Scientist: The target is a BrnT family toxin from Xanthobacter: MGETDDLEWDDGKDAANRVKHGLPLSIAGRLFDGRPRLDRQSIKPPQTELRFETFAAIGEDVLLYIWTWRRGKRRAISLRMAKRSERRAYQEAIGGS

The starting antibody Fv, numbered sequentially along each chain, heavy (H:) and light (L:), is: VH: QVQLQESGPGLVKPSETLSLTCTVSGFSDDPLIIHWVRQAPGKGLEWLGVIIDGGVTAYNTPFTSRLTISVDTSKNQFSLKLSSVTAADTAVYYCARFDAGALKHWGQGTLVTVSS VL: EIVLTQSPDFQSVTPKEKVTITCRASQSVDEDLHWYQQKPDQSPKLLIKHAELLLSGIPSRFSGSGSGTDFTLTINSLEAEDAATYYCQQSDSTPWTFGQGTKLEIK

A model of the two together, with the target as the first chain:
């Protein structure tokens, strides 16, 4: 189990995320550092737990961070590049530039 | 900004161990995720494996018994060892940095020839 | 493992023409398909990531499209320096795999 003050993650999920997406879960905290972001509840059915989606840009890349609350911390589930339609939604939400 | 350079002997005898080093320089805030890829002369690219911050590795299936990828974090040096080599292991060997879904930074490659 | 099949294997092309290279995956890789250019005696160079995202510094005549199993790299007005071998690569699942390559030569 890895963690920072505001974020935690499972080491197995972190390794899988790095192999699949090339991104460590540990950097998900950057999406909450005040940069423009889109937060929304995940509505992809069926779900047995409440999950959230956060979109933000790091450099030229729009990333999607999927997480859930666990006793005052965000628990990282996955971090990946946003897909084509998701990038469009993010850009519309922040006003595009 | 991130630069990678492979180094090691250009000639290795059959049945011996091929040993290469990838030195990573330049500034990066993010953990390093380094892949090794090789290319036999006149052939295509073949993925060998990956090493992740903290030393976790994954290897391509044909190489699981012969390949070891490691890191010395104090020197930002990544190593590849391939044991029991044959002429089929003659190739240019590349290290490359994985960043947000793709291999963006590549070393220049180093040719290793396996010959008696 | 996921097999990537490129078409054509080789093409002799005239400058200024539009060139299309295809990559077909043996199973869906979503948008996790990337294109590399490799000139003789050089390292591969990433052109396009995630099917369509053009890397900074790459000429706008290059474009990519596709999702799932069928992907296309397009060079809209070929220039002499585009003579090279092009590879697609998937990062959806390990082991990572490359297509066999498409060699473009100038006529």
């Amino acid at each position: 189990m890895g963690e920072t003050d505001d974020l935690e993650w499972d080491d197995g999920k972190d390794a899988a995320n790095r192999v699949k997406h090339g991104l460590p879960l540990s950097i998900a905290g950057r999406l909450f550092d005040g940069r423009p972001r889109l937060d929304r509840q995940s509505i992809k059915p069926p779900q047995t737990e409440l999950r959230f989606e956060t979109f933000a840009a790091i450099g030229e890349d729009v990333l999607l961070y999927i997480w859930t609350w666990r006793r005052g911390k965000r628990r990282a589930i996955s971090l990946r590049m946003a897909k084509r339609s998701e990038r469009r939604a993010y850009q519309e939400a922040i006003g595009g530039s | 900004q991130v630069q990678l350079q492979e180094s090691g002997p250009g000639l290795v005898k059959p049945s011996e161990t091929l040993s290469l080093t990838c030195t990573v320089s330049g500034f990066s805030d993010d953990p390093l995720i380094i892949h090794w890829v090789r290319q036999a002369p006149g052939k295509g690219l073949e993925w060998l494996g990956v090493i992740i911050d903290g030393g976790v590795t994954a290897y391509n299936t044909p190489f699981t018994s012969r390949l070891t990828i490691s890191v010395d974090t104090s020197k930002n040096q990544f190593s590849l060892k391939l044991s029991s080599v044959t002429a089929a292991d003659t190739a240019v060997y590349y290290c490359a940095r994985f960043d947000a879904g793709a291999l963006k930074h590549w070393g220049q490659g180093t040719l290793v020839t396996v010959s008696s | 493992e996921i097999v990537l099949t490129q078409s054509p294997d080789f093409q002799s092309v005239t400058p200024k023409e539009k060139v299309t290279i295809t990559c077909r995956a043996s199973q869906s890789v979503d948008e996790d398909l990337h294109w590399y250019q490799q000139k003789p005696d050089q390292s591969p160079k990433l052109l396009i990531k995630h099917a369509e995202l053009l890397l900074s510094g790459i000429p706008s005549r290059f474009s990519g499209s596709g999702s799932g199993t069928d992907f296309t790299l397009t060079i809209n007005s070929l220039e002499a320096e585009d003579a090279a071998t092009y590879y697609c690569q998937q990062s959806d699942s390990t082991p990572w795999t490359f297509g066999q390559g498409t060699k473009l030569e100038i006529k």

All structures and outcomes here are computed predictions, untested by experiment.

The first round is H:G101L, in CDR-H3. Is this variant a weaker or stronger partner for the target?

Colleague: Weaker, the prediction suggests. H:Gly101 makes a backbone-to-backbone hydrogen bond with the target's His21, whereas the leucine variant cannot be placed reliably. Such a close approach may leave little room for a side chain. The starting design remains our reference, the best so far.

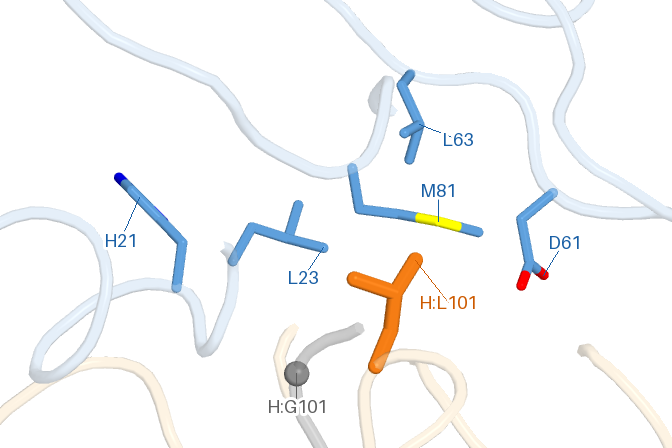
H:G101L is shown with the old residue gray, the new one orange, and target residues including His21, Asp61 and Met81 blue. The close-ups each come from a single predicted structure, whose polar contacts are dashed; the text follows the consensus of the predictions, so the two can differ.

Scientist: What is the expected effect on binding of a smaller side chain there, H:G101S?

Colleague: It is expected to diminish binding. The modelled pose becomes uncertain, so the bond to target His21 cannot be confirmed. Since serine is small, glycine's backbone freedom may matter as well as its size. The reference stands.

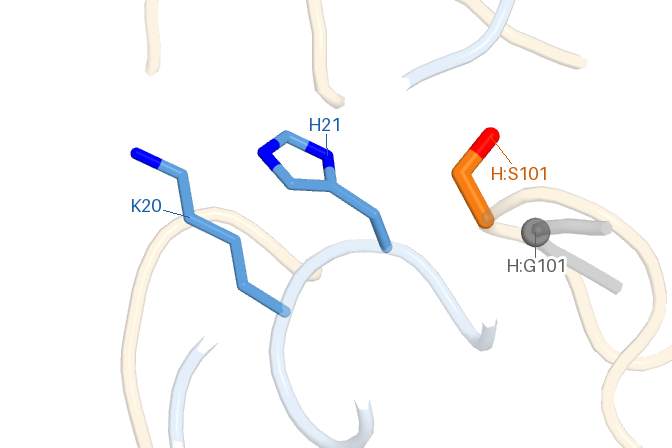
H:G101S is shown with target Lys20 and His21.

Scientist: Pick the word for binding with H:D30L, in CDR-H1: stronger or weaker?

Colleague: Neither; it is predicted to be about equal. H:Asp30 forms a salt bridge with target Arg30, while leucine only grazes that arginine and target Ile27. The bridge seems to add little, perhaps because water competes for both charges. We keep the aspartate.

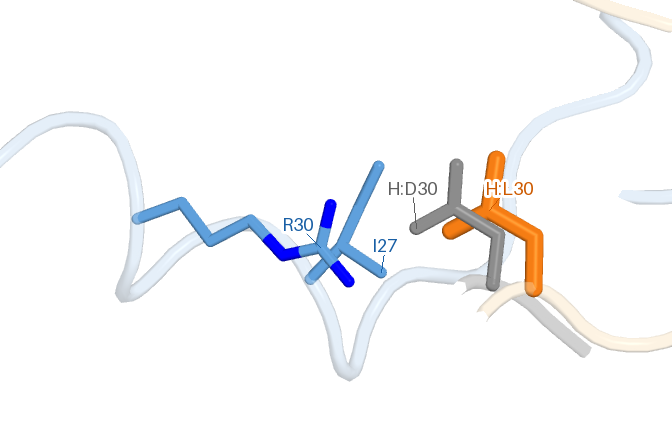
H:D30L is shown with target Ile27 and Arg30.

Scientist: Back in CDR-H3, does H:G101N make a weaker or stronger partner?

Colleague: Weaker, as modelled. The glycine's backbone bond to target His21 gives way to an unresolved arrangement. Asparagine can adopt some of the backbone shapes glycine favors, so I infer that room or flexibility counts for more here than polarity. The reference keeps H:Gly101.

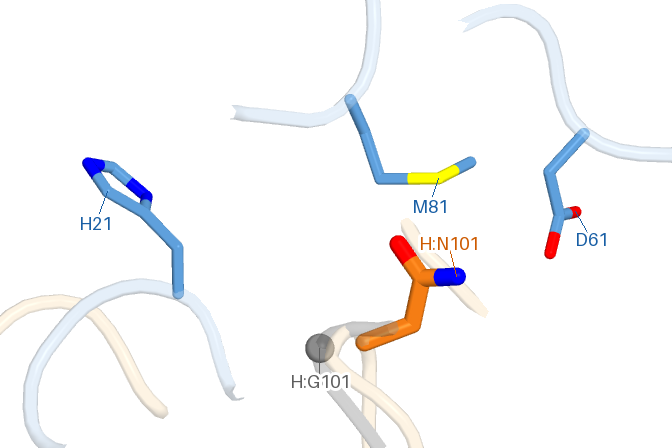
H:G101N, laid onto the earlier design's pose, is shown with target His21, Asp61 and Met81.

Scientist: In the same loop, what effect should we expect from H:F98Y?

Colleague: Diminished binding is expected. H:Phe98 rests against target His21 and Gly22, and no dependable pose emerges with tyrosine. The only addition is a hydroxyl, which may crowd the site or be buried without a partner. Phenylalanine stays.

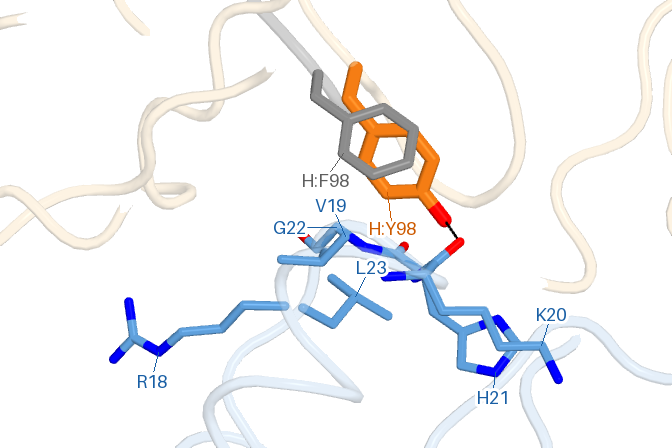
H:F98Y is shown with the target stretch from Arg18 to Leu23.

Scientist: Which word fits binding with L:D92E, in CDR-L3: stronger or weaker?

Colleague: Stronger, by prediction. L:Asp92 has a backbone hydrogen bond to target Lys20, yet glutamate, with the same charge and one more methylene, makes no lasting target contact. The contacts do not explain the gain. This variant becomes the reference.

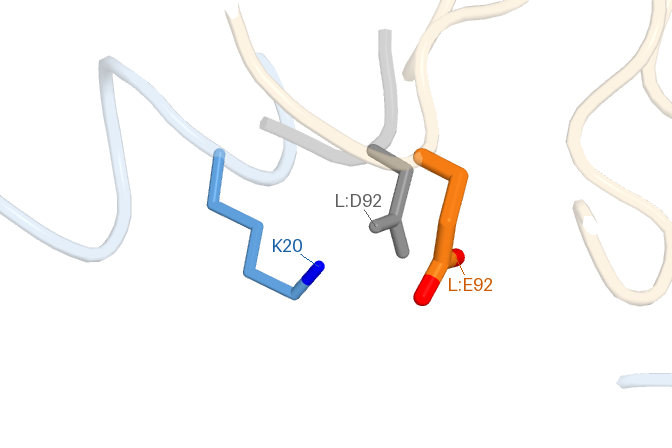
L:D92E is shown with target Lys20.

Scientist: This round pairs H:I52L in CDR-H2 with H:F98D in CDR-H3. Is that a weaker or stronger partner?

Colleague: Weaker, it appears from the prediction. In the reference, H:Ile52 lies against target Ala15 and Arg18, and H:Phe98 covers target Lys20, His21 and Gly22. The variant's contacts are too uncertain to describe. Leucine shifts a branch point and aspartate replaces a ring with a charge; either could spoil the packing. Neither is kept.

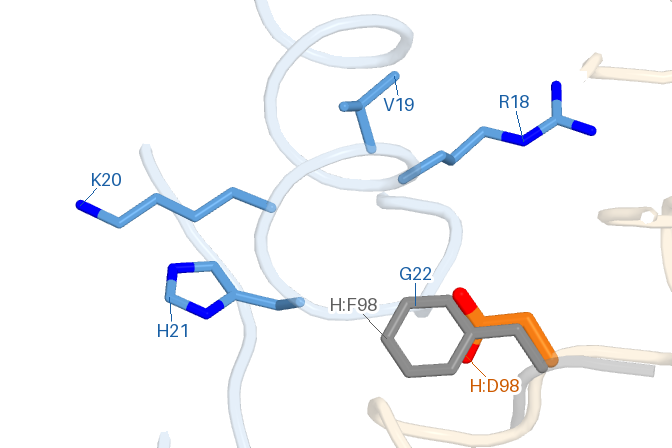
H:F98D is shown with the target stretch from Arg18 to Gly22.

Scientist: What is the expected effect of L:S56I in CDR-L2 together with L:S91G in CDR-L3?

Colleague: They are expected to diminish binding. L:Ser56 hydrogen-bonds to target Glu60 and L:Ser91 brushes target Lys20, but the variant has no trustworthy placement. Isoleucine lacks a hydroxyl and glycine may loosen its loop, though I cannot separate the two effects. Both serines stay.

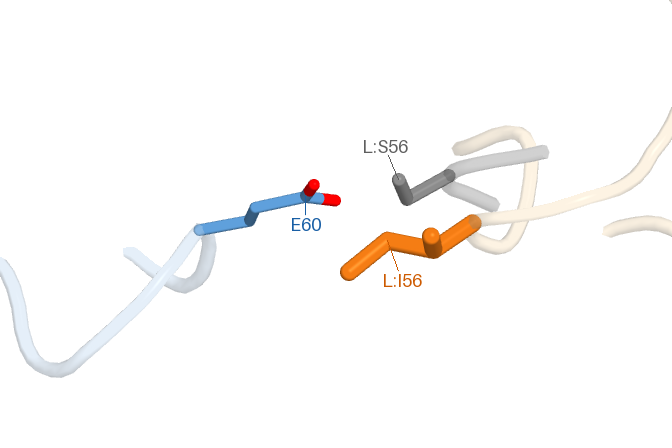
L:S56I is shown with target Glu60.

Scientist: Choose a word for binding with H:P31L, in CDR-H1: stronger or weaker?

Colleague: Weaker, and by a large predicted margin. H:Pro31 sits against target Pro24, while the leucine variant's position on the target is unclear. Leucine may give up proline's rigidity without offering a good fit in return. The reference is unchanged.

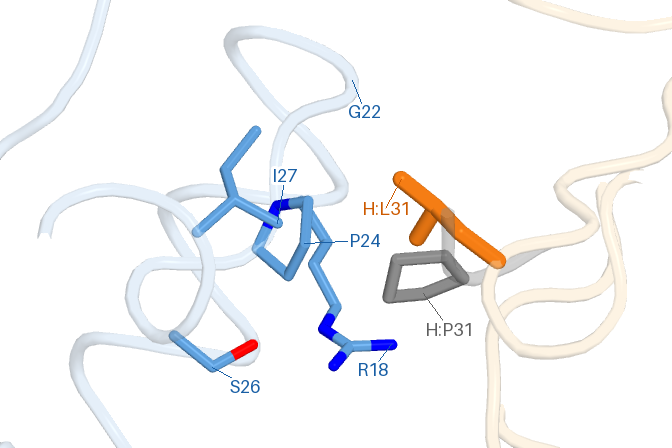
H:P31L is shown with target residues including Gly22, Pro24 and Ile27.

Scientist: Does H:P31W, combined with H:D99I in CDR-H3, give a weaker or stronger partner?

Colleague: Far stronger, the prediction indicates. H:Trp31 lies against target Pro24 as the proline did, and H:Ile99, like the aspartate, only skims target Gly22. The salt bridge from H:Asp30 to target Arg30 disappears, again suggesting it is dispensable. Aromatic rings often stack well on proline, and removing a charge near the interface might also help, but neither edit can take the credit alone. Both enter the new reference.

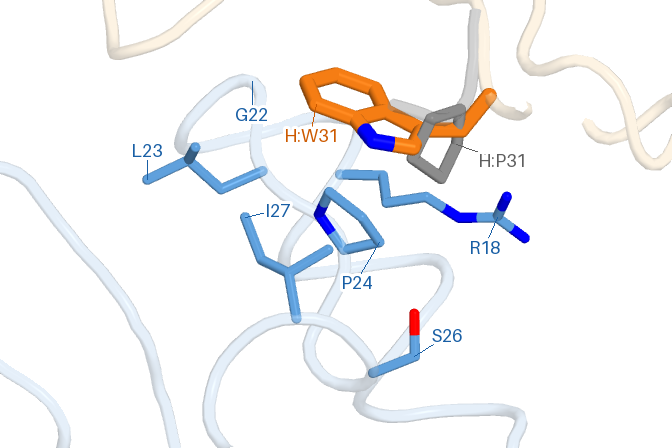
H:P31W is shown with target residues including Gly22, Leu23 and Pro24.

Scientist: What should L:E52W, in CDR-L2, do to binding?

Colleague: It is expected to have essentially no effect. L:Glu52 leans on target Arg84 and forms salt bridges with it and Arg87. Tryptophan instead lies against both arginines. Meanwhile, L:Leu53 loses its packing with target Arg87, and the framework's L:Gly66 loses its backbone hydrogen bond to target Arg84. Aromatic contact with the positive charges may offset those losses. We retain glutamate.

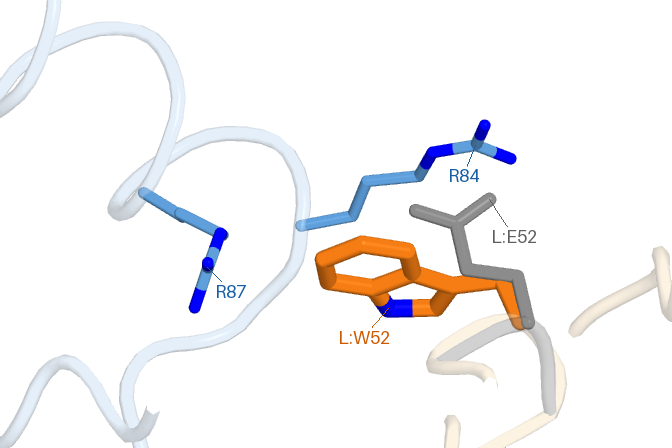
L:E52W is shown with target Arg84 and Arg87.

Scientist: For H:F98D with H:A100S, both in CDR-H3, is the word stronger or weaker?

Colleague: Weaker, as computed. H:Phe98 spans target Lys20 to Gly22, whereas aspartate scarcely reaches target Arg18 and Gly22. H:Ser100 preserves alanine's backbone bond to target Gly22 and its packing with Met81, and adds target Leu23. H:Val56 also picks up target Ala15. The missing ring plausibly outweighs these additions, though the edits are not tested separately. The reference holds.

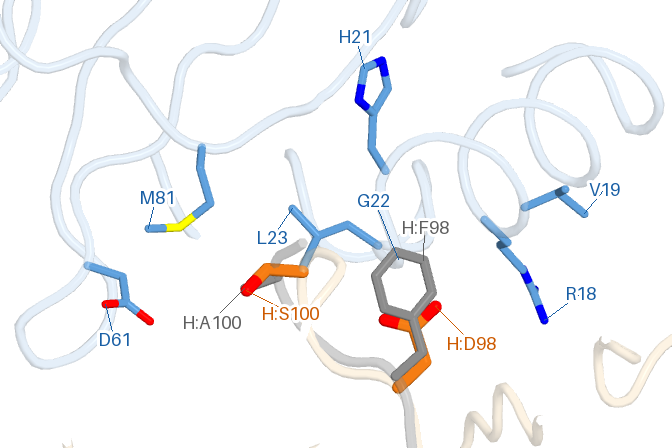
H:A100S and H:F98D are shown with target residues including Arg18, Gly22, Leu23 and Met81.

Scientist: Is a variant with H:A100G and L:S56T a weaker or stronger partner?

Colleague: Weaker, going by the prediction. H:Gly100 keeps the backbone bond to target Gly22 but lacks the methyl group that meets target Met81. L:Thr56 hydrogen-bonds to target Glu60, which the serine only brushes in the current reference. Lost packing or a looser loop may cost more than that bond returns. Neither edit carries forward.

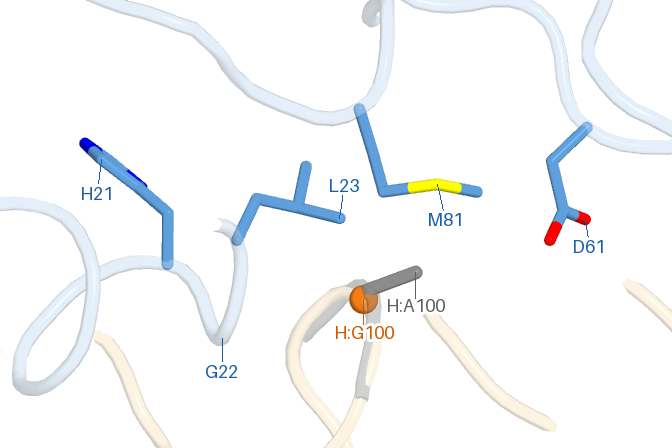
H:A100G is shown with target residues including Gly22 and Met81.

Scientist: What is the expected effect of H:A58Q, in CDR-H2?

Colleague: It is expected to enhance binding. H:Ala58 has no persistent target contact, while the longer glutamine just reaches target Val19. H:Trp31 also gains packing against target Gly22. So light a touch from glutamine suggests that some of the benefit is indirect. This is now the reference.

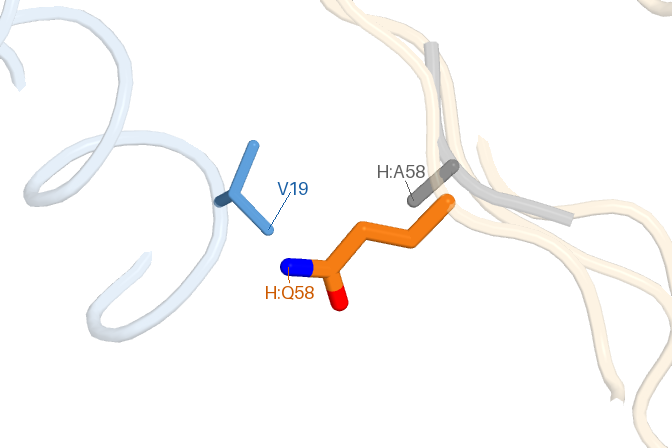
H:A58Q is shown with target Val19.

Scientist: Pick the word for binding with H:I52N plus H:F98V: stronger or weaker?

Colleague: Much weaker, in the prediction. H:Asn52 keeps isoleucine's contact with target Arg18 but loses Ala15. H:Val98 retains target Gly22 but gives up the ring's contacts with Lys20 and His21. Elsewhere, H:Trp31 leaves target Gly22, and H:Ala100 trades target Met81 for Leu23. H:Asp30 regains its salt bridge to target Arg30 and H:Val56 meets target Ala15, but these apparently cannot replace the lost nonpolar packing. Neither edit is adopted.

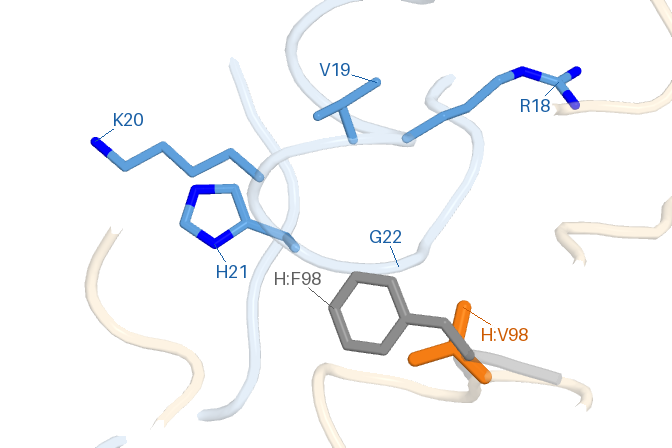
H:F98V is shown with the target stretch from Arg18 to Gly22.

Scientist: Which design is best overall?

Colleague: The one carrying H:P31W, H:A58Q, H:D99I and L:D92E. It is predicted to bind far better than the start, and its interface is modelled with confidence. Its sequence is: VH: QVQLQESGPGLVKPSETLSLTCTVSGFSDDWLIIHWVRQAPGKGLEWLGVIIDGGVTQYNTPFTSRLTISVDTSKNQFSLKLSSVTAADTAVYYCARFIAGALKHWGQGTLVTVSS VL: EIVLTQSPDFQSVTPKEKVTITCRASQSVDEDLHWYQQKPDQSPKLLIKHAELLLSGIPSRFSGSGSGTDFTLTINSLEAEDAATYYCQQSESTPWTFGQGTKLEIK

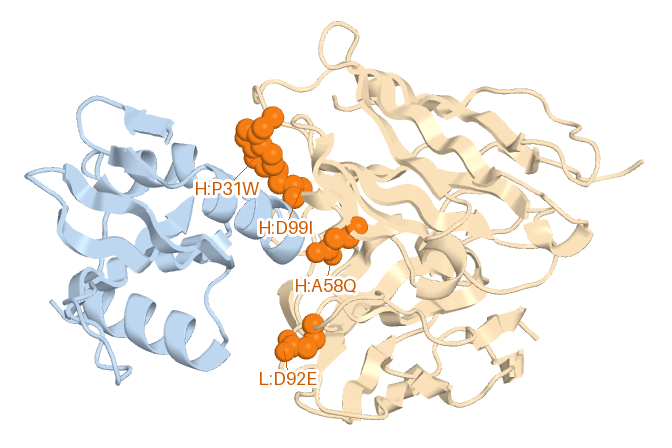
The whole final complex is shown with the target pale blue, the binder pale orange, and side chains that differ from the start as orange spheres.

Scientist: What does this target want from a binder?

Colleague: The predictions favor a close fit around the target stretch from Arg18 to Pro24. H:Ala100 and H:Gly101 supply backbone hydrogen bonds to target Gly22 and His21, with the alanine also touching target Met81. Around these small residues sit larger nonpolar ones: H:Phe98 over target Lys20 to Gly22, H:Trp31 on target Gly22 and Pro24, and H:Ile33 and H:Ile52 along target Arg18.

Complementary charges complete the modelled site. H:Asp53 pairs with target Arg18, L:Asp30 with target Lys83, L:Glu31 with target Arg84, L:Glu52 with target Arg84 and Arg87, and L:Lys49 with target Asp61. Of these, only L:Glu52 is varied, and tryptophan does about as well. Nearby, L:His50 and L:Leu53 rest on target Met81 and Arg87. The predictions also favor H:Gln58, L:Glu92 and, in company with H:Trp31, H:Ile99, despite their having little or no direct contact.

They disfavor adding a side chain at H:Gly101, a hydroxyl on H:Phe98, or leucine in place of H:Pro31. They also disfavor the paired edits that remove the H:Phe98 ring, alter H:Ile52 or H:Ala100, or replace L:Ser56 and L:Ser91.